The target is a YhbY family RNA-binding protein from Erysipelothrix.

Target sequence: MLSNADKKKLRSIAHEEKAIVQIGKNGITDTVLESFENALLAHNLVKINLLKSAPVTTDDVAQVLVDQFSVDVISNVGRVLIVYRYNKEGRIII

Starting antibody Fv, with heavy (HC) and light (LC) chains each numbered sequentially: VH: EVHLLESGGNLVQPGGSLRLSCAASGFLFIYAFMSWVRQAPGKGLEWVSGVGIEESNADYADAVKGRFTITRDNSKNTLYLQMNSLRAEDTAIYYCAKKVRLRGEKVFGSWGQGTLVTVSS VL: DIQMTQSPSSLSASVGDRVTITCQASQDIGTYLAWYQQKPGKAPELRIYDADSLHTGVPSRFSGSGSGTDFTFTISSLQPEDIATYYCQQSYGSRLTFGPGTKVDIK

Here is the predicted structure of the unmutated complex.
């Protein structure tokens, strides 16, 4: 579990990061979950953007990511969710 | 807390049918990958079937393909296994398991306590 | 399907002993290997994933290593509560398969 200080540092880093997964009108599908995993393997700090048409909330997405991908939620504001998964070989090490 | 509770295990004759249920709570069931894993008495673990969050995304071990059908009812948070044309070798404890992805791995993070199916004359 | 083997099939050791179990895959699976502990009469529990990463709450006496086709699970100092059957599982393929298990007892 990340400390609040760690989360603040990660939010600062994430402001400059470009790794984005988008969720649209089809919501969370098997393809979307595969995209999450690919993004987390390539970038251990990931932004998720929910389009207006998405039939799910950022809270729903956050719960799925915590439950299934063992991520830490860094930020959940508006339609943007930022998550982190520790990886000793990862680009961002806290 | 994740909770998985299997039911429906029973004694049946060869050629019979049985439907197993797994009641789930403590997580968003509709977005979880679910599986059945069995263990014959005194034997090891054998993956039986799994289903993704889309109902068409189901897969089966060769030993049960064509005889078993995995389904899910998202409105009831319940996973099912329909078992037809049962054989003595299907005798096992059947576990319901929730898959998780830990650094790209598909592993079983949560298990029920199992339900016993016995296929005997 | 990817075939998994384990060695030994069973072992007995004393409290405090170092215990080592091996697992082999029929093809290169990278580090996509997990280890489960199943205590008598209980459901299996995940202990190690990604070959060497401890699952949350797992005691530090448990460890894993290996990549490719050869993997090792180690209990550095066997405790009475470690009596169980241990299974490896490959997570590389779409159809997940388990090793045949290794039964660990205290003598």
């Amino acid at each position: 579990m990340l400390s609040n200080a760690d989360k603040k540092k990660l939010r600062s880093i994430a402001h400059e990061e470009k790794a984005i997964v988008q969720i649209g009108k089809n919501g969370i599908t098997d393809t979307v979950l595969e995209s999450f995993e690919n993004a987390l393997l390539a970038h251990n700090l990931v932004k998720i953007n929910l389009l207006k048409s998405a039939p799910v909330t950022t809270d729903d997405v956050a719960q799925v990511l915590v439950d299934q991908f063992s991520v830490d939620v860094i930020s959940n504001v508006g339609r943007v969710l930022i998550v982190y998964r520790y990886n000793k070989e990862g680009r961002i090490i806290i | 807390e994740v909770h998985l509770l299997e039911s429906g295990g029973n004694l049946v004759q060869p050629g019979g049918s049985l439907r197993l249920s797994c009641a789930a709570s403590g997580f968003l069931f509709i977005y979880a990958f679910m599986s059945w894993v069995r263990q014959a008495p005194g034997k090891g673990l054998e993956w039986v079937s799994g289903v993704g969050i889309e109902e068409s995304n189901a897969d089966y071990a060769d030993a049960v393909k064509g005889r078993f059908t995995i389904t899910r009812d998202n409105s009831k948070n319940t996973l099912y296994l329909q078992m037809n044309s049962l054989r003595a070798e299907d005798t096992a404890i059947y576990y319901c398991a929730k898959k998780v992805r830990l650094r790209g791995e598909k592993v079983f993070g949560s298990w029920g306590q199992g339900t016993l199916v016995t296929v005997s004359s | 399907d990817i075939q998994m083997t384990q060695s030994p099939s069973s072992l007995s050791a004393s409290v405090g002993d170092r215990v080592t179990i091996t697992c082999q895959a029929s093809q290169d699976i990278g580090t996509y290997l997990a280890w489960y502990q199943q205590k008598p009469g209980k459901a299996p529990e995940l202990r190690i994933y990604d070959a060497d990463s401890l699952h949350t709450g797992v005691p530090s006496r448990f460890s894993g290593s290996g990549s490719g086709t050869d993997f090792t699970f180690t209990i550095s100092s066997l405790q009475p509560e470690d009596i169980a059957t241990y299974y490896c599982q490959q997570s590389y393929g779409s159809r997940l398969t388990f090793g045949p298990g290794t039964k660990v007892d205290i003598k």

All structures and effects on binding described here are a prediction model's estimates, presumably sensible but never measured.

Trial 1 makes the change HC L102F in CDR-H3, and it is predicted to diminish binding. HC Leu102 only grazes target Ser70 and Arg85, and with phenylalanine there the antibody cannot be placed reliably. The ring may be hard to accommodate, though no contacts are available to confirm that. The starting sequence remains the working design.

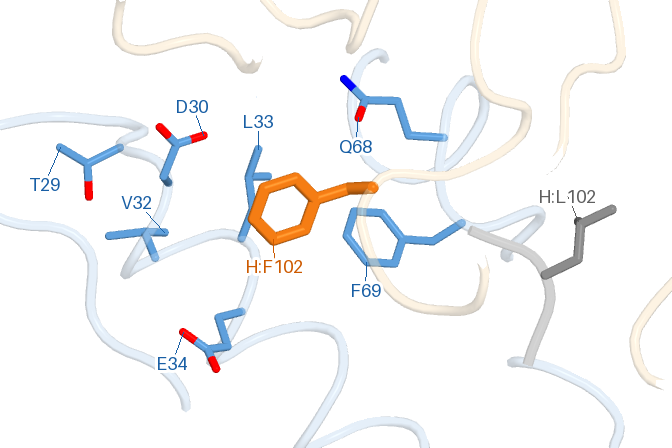
HC L102F is overlaid on the earlier pose near target Leu33, Glu34, Gln68 and Phe69, with the old side chain gray, the new one orange and target residues blue. Only one of the repeated predictions is pictured each time, with dashes for its possible hydrogen bonds; the discussion ignores those that don't recur across predictions.

In trial 2, the neighboring change HC R103G gives a far better predicted binder. The arginine brushes target Glu37, Leu41 and the stretch from Arg85 to Lys88 without engaging any of them firmly. Glycine retains just light contact with Arg85 and Tyr86. Backbone hydrogen bonds also shift: HC Arg101 gains one to target Ser70, while HC Tyr31 and HC Gly104 lose theirs to Gln68 and Glu37, respectively. The loop plausibly benefits from glycine's flexibility, or from shedding a long cation near target Arg85 and Lys88. R103G enters the working design.

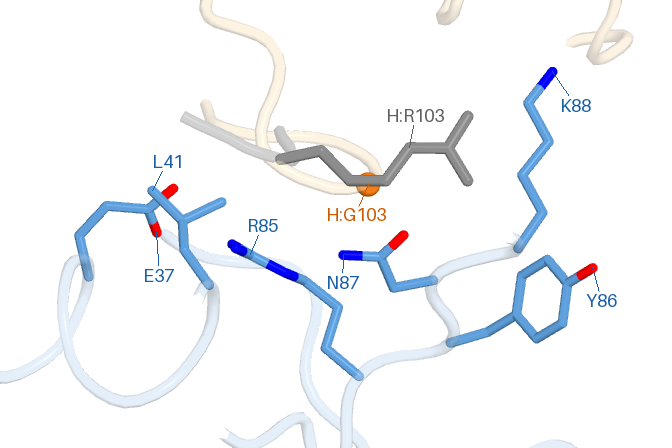
HC R103G is shown with target Glu37, Leu41 and Arg85 through Lys88.

Trial 3, HC K99F in the same loop, underperforms in silico. The lysine has a faint contact with target Gln68, whereas the phenylalanine finds no consistent partner. HC Tyr31 regains its backbone bond to Gln68, and HC Arg101 trades its bond to target Ser70 for one to Arg85. The ring appears to disturb the loop without adding any packing against the target, so HC Lys99 stays.

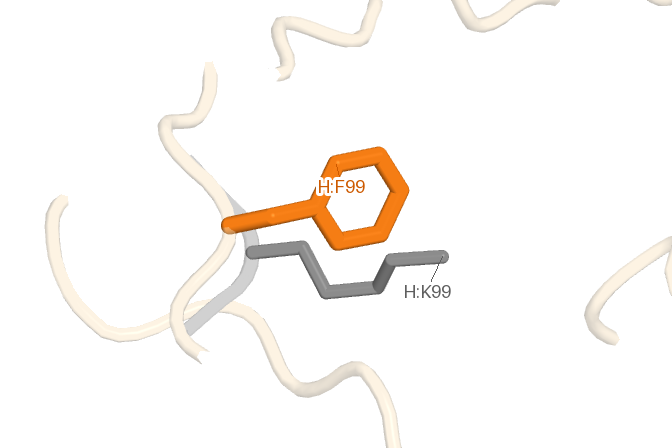
HC K99F is shown with no target residue close enough to draw.

Trial 4 tests HC G103S, a poorer predicted binder than the working design. Serine makes only glancing contact with target Leu41 and Arg85, much as glycine does with Arg85 and Tyr86. HC Tyr31 and HC Arg101 gain backbone bonds to target Gln68 and Arg85, but CDR-H2 loosens: HC Glu54 and HC Asn57 stop packing against target Asp30, and Glu54 loses its bond to that residue's backbone. Even a small side chain here seems to alter how the antibody sits, and glycine is kept.

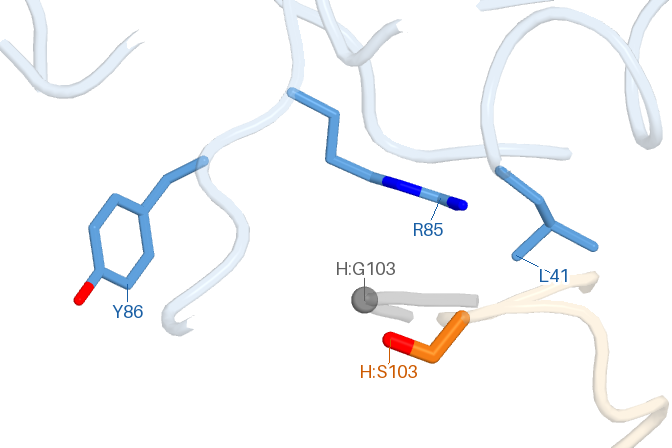
HC G103S appears beside target Leu41, Arg85 and Tyr86.

HC G103Y, in trial 5, is predicted to diminish binding sharply. Glycine's light contacts give way to a complex with no dependable arrangement. Taken with the serine and arginine results, this suggests that the position needs either very little bulk or the backbone angles open to glycine. The change is dropped.

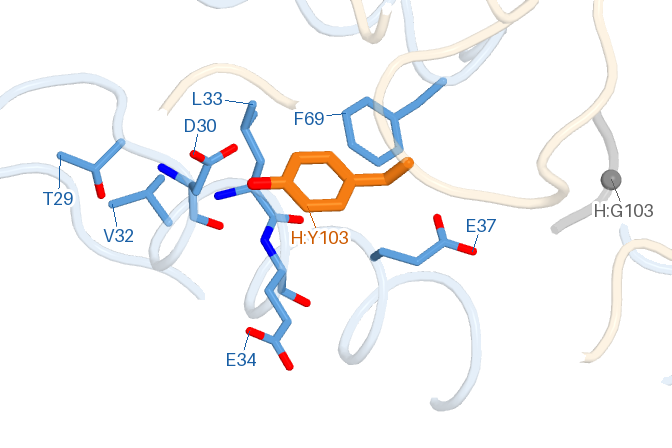
HC G103Y is superimposed on the earlier pose, with target residues including Leu33, Glu34, Glu37 and Phe69.

Trial 6 introduces HC R101L in CDR-H3 and leaves predicted binding essentially unchanged. The arginine lies against target Glu37 and Phe69, forms a salt bridge with Glu37, and bonds through its backbone to Gln68 and Ser70. Leucine preserves everything except the salt bridge. The charge therefore looks dispensable as long as a side chain supplies comparable packing. The working design retains HC Arg101.

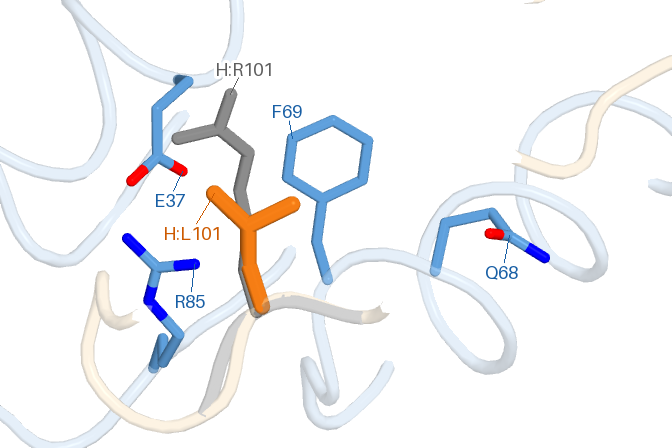
HC R101L is shown among target Glu37, Gln68, Phe69 and Arg85.

Trial 7 combines CDR-H2 and CDR-L2 changes, HC I53S/LC D52L, and the result is a far poorer predicted binder. HC Ile53 nestles against target Ile28, Thr29, Asp30 and Leu33 and makes a backbone bond to Asp30, while LC Asp52 forms a salt bridge with target Lys88. The variant has no trustworthy placement. Serine offers much less nonpolar surface and leucine cannot pair with a charge, so either loss could be responsible. Neither change is kept.

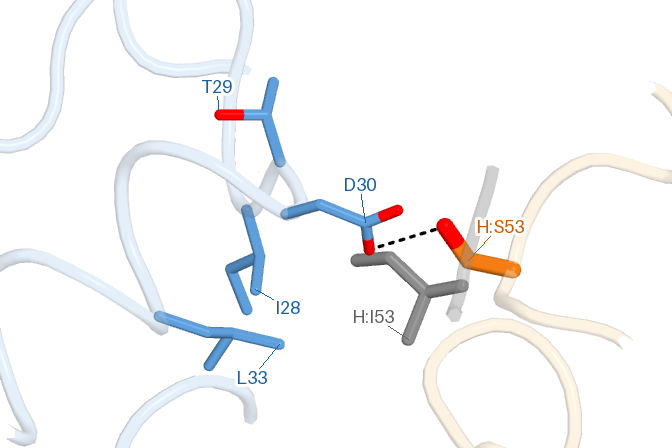
HC I53S is shown with target Ile28, Thr29, Asp30 and Leu33.

With HC V100I/R101F in CDR-H3, trial 8 outperforms the working design in silico. Valine only skims target Asp67 and Gln68, but the larger isoleucine packs against Gln68. Phenylalanine gives up the salt bridge to target Glu37 while preserving the packing against Glu37 and Phe69 and the backbone bonds to Gln68 and Ser70. A snugger nonpolar fit is a likely explanation, although the gain cannot be assigned to either change alone. Both are carried forward.

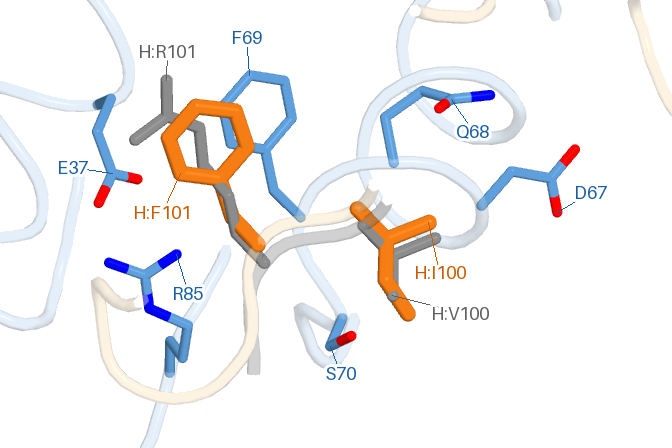
HC V100I/R101F appears with target Glu37, Asp67 through Ser70, and Arg85.

Trial 9, HC F27Y/K99D in CDR-H1 and CDR-H3, is predicted to diminish binding greatly. Before and after, HC position 27 is in marginal contact with target Asp67, as is HC position 99 with Gln68. The differences lie elsewhere. HC Phe101 loses its packing against target Glu37 and switches a backbone bond from Ser70 to Arg85, and HC Glu54 loses its bond to the Asp30 backbone. HC Leu28 and HC Gly104 pick up contacts with target Asp60 and Glu37. An added carboxylate may be unwelcome near this acidic surface, but its effect is not separated from the tyrosine's. The pair is discarded.

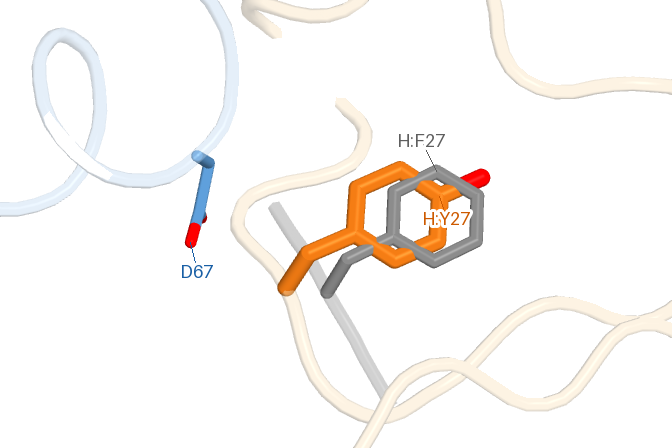
HC F27Y is shown next to target Asp67.

In trial 10, HC F101S underperforms by a wide margin in silico. Serine bonds to the backbone of target Asp67 and rests against Gln68, but the packing against Glu37 and Phe69 disappears, along with the backbone bonds to Gln68 and Ser70. Arginine, leucine and phenylalanine all maintain those contacts, which suggests that a substantial side chain holds this part of the loop in register. HC Phe101 stays.

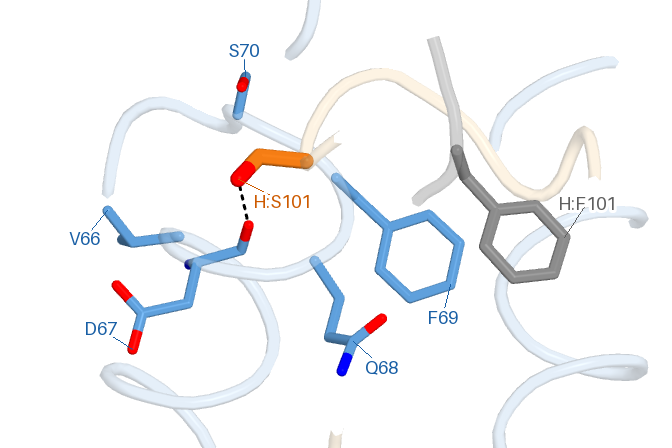
HC F101S is shown near target Val66 through Ser70, with the old binder overlaid on the new pose.

Trial 11 enlarges the same residue with HC F101W and yields a poorer predicted binder. Tryptophan keeps the contacts with target Glu37, Gln68 and Phe69 and also reaches Glu34, while its backbone bond to Ser70 moves to Arg85. HC Leu28 adds a backbone bond to target Asp67. These contacts do not explain the decline; the indole may simply be too large for a comfortable fit. The working design is unchanged.

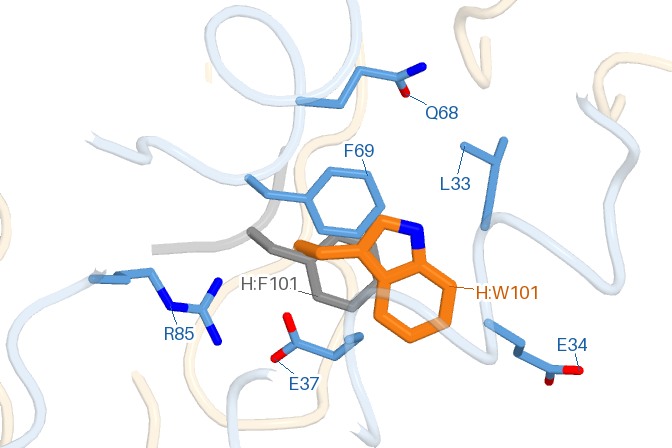
HC F101W appears among target Leu33, Glu34, Glu37, Gln68, Phe69 and Arg85.

Trial 12 makes two CDR-H2 changes, HC E54H/N57K, and performs on a par with the working design in silico. HC Glu54 packs against and hydrogen bonds with target Asp30 despite their shared negative charge. Histidine removes that repulsion but keeps only the bond made by its own backbone. Lysine still lies against Asp30, without the hydrogen bond that HC Asn57 provides. More favorable charge may be offset by the lost contacts, and the pair is not adopted.

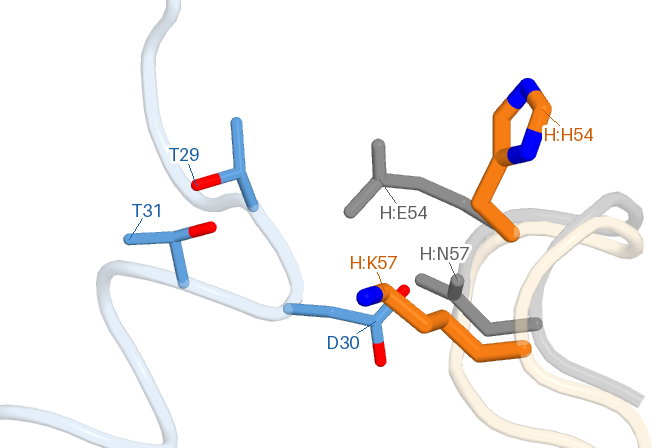
HC E54H/N57K is shown with target Thr29, Asp30 and Thr31.

At the same positions, trial 13 tests HC E54K/N57H, a much poorer predicted binder. Both residues let go of target Asp30: the lysine bonds to the backbone of Ile28 instead, and the histidine has no lasting contact. HC Phe27 gains packing against target Asp67 and HC Leu28 against Asp60 and Val64, while HC Phe101 loses its bond to Ser70. The antibody appears to shift, implying that complementary charge cannot replace well-placed contacts with Asp30. Both changes are set aside.

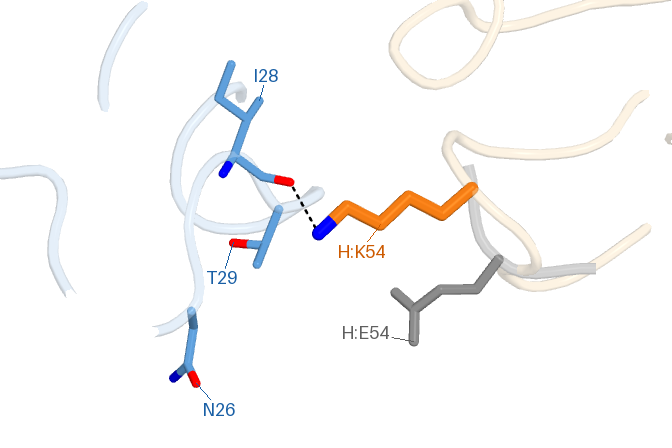
HC E54K is shown near target Asn26, Ile28 and Thr29, with the old binder superimposed on the new pose.

Trial 14 returns to CDR-H3 with HC G103I, which is predicted to diminish binding severely. Glycine here just skirts target Arg85, and the isoleucine variant settles into no reliable pose. A branched side chain restricts the backbone, so the result fits the view that this position matters for loop shape more than for direct contact. Glycine is retained.

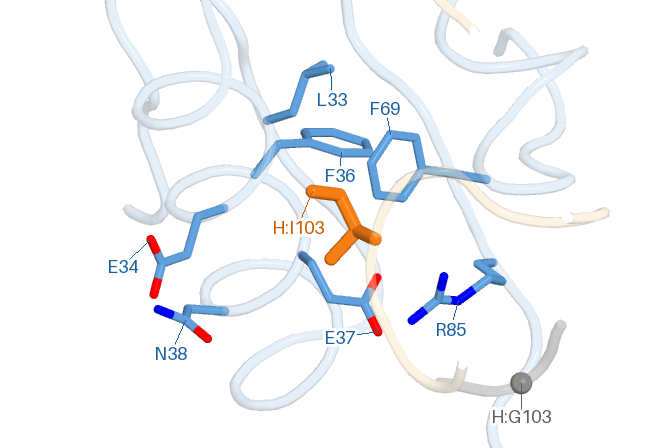
HC G103I is overlaid on the earlier pose, with target residues including Leu33, Glu37, Phe69 and Arg85.

In trial 15, the CDR-H1 change HC F33Q is predicted to boost binding. Phenylalanine sits against target Leu33 and Phe69; glutamine keeps the Leu33 contact and adds a hydrogen bond to Asp30. HC Leu28 now reaches target Asp60, HC Tyr31 reaches Val56, and HC Lys98 forms a salt bridge with Asp67. HC Glu54 loses its packing against Asp30, and HC Phe101 its bond to Ser70. Glutamine probably suits this boundary between nonpolar and acidic surface because it offers both methylene groups and an amide donor. F33Q joins the working design.

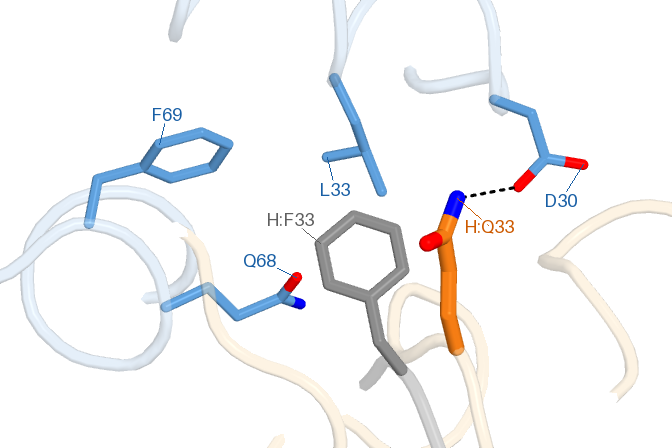
HC F33Q appears with target Asp30, Leu33, Gln68 and Phe69.

Trial 16, HC A58T in CDR-H2, makes no appreciable difference to predicted binding. Neither alanine nor threonine touches the target consistently, which may explain the tolerance. HC Glu54 recovers its packing against target Asp30 without evident benefit, and HC Ala58 stays.

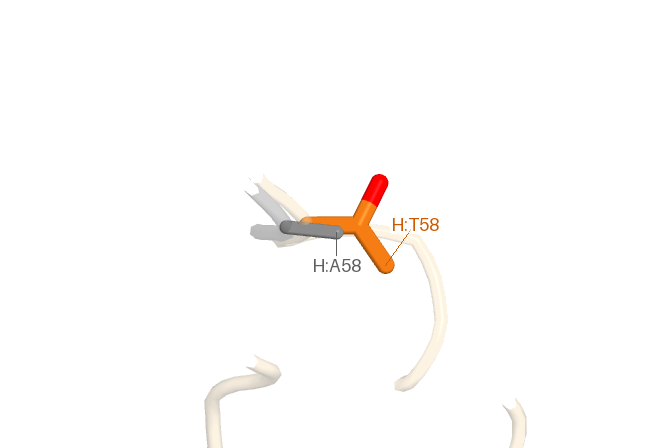
HC A58T is shown with no target residue within drawing distance.

The best design overall is the one from trial 15. It carries HC F33Q/V100I/R101F/R103G with an unchanged LC, has a confidently modelled interface, and is a far better predicted binder than the starting antibody.

Final sequence: VH: EVHLLESGGNLVQPGGSLRLSCAASGFLFIYAQMSWVRQAPGKGLEWVSGVGIEESNADYADAVKGRFTITRDNSKNTLYLQMNSLRAEDTAIYYCAKKIFLGGEKVFGSWGQGTLVTVSS VL: DIQMTQSPSSLSASVGDRVTITCQASQDIGTYLAWYQQKPGKAPELRIYDADSLHTGVPSRFSGSGSGTDFTFTISSLQPEDIATYYCQQSYGSRLTFGPGTKVDIK

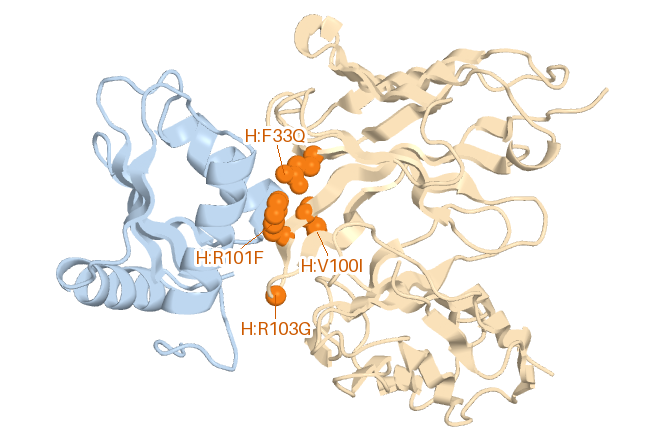
The whole final complex is shown with the target pale blue, the binder pale orange and the side chains that differ from the start as orange spheres.

The predictions favor a binder that holds two neighboring parts of this target. Around target Ile28, Asp30 and Leu33, they favor nonpolar packing from HC Ile53 and hydrogen bonds to Asp30 from HC Gln33, Glu54 and Asn57. Along the helix from target Asp60 to Phe69, packing comes from HC Leu28, Tyr31, Ile100 and Phe101. HC position 101 does best with a medium to large side chain that covers target Glu37 and Phe69 while its backbone pairs with Gln68, and it need not be charged. Salt bridges from HC Lys98 to target Asp67 and from LC Asp52 to target Lys88 complete the modelled interface, and glycine is preferred over every alternative tried at HC position 103.

The predictions argue against serine or tryptophan at HC position 101 and phenylalanine at HC positions 99 or 102. They also disfavor HC F27Y/K99D, HC E54K/N57H and HC I53S/LC D52L, each tested only as a pair. Although the site is acidic, adding positive charge near target Asp30 brings no computed gain in the pairs tried; the predicted gains come with a flexible CDR-H3, well-fitted packing and a neutral hydrogen bond donor.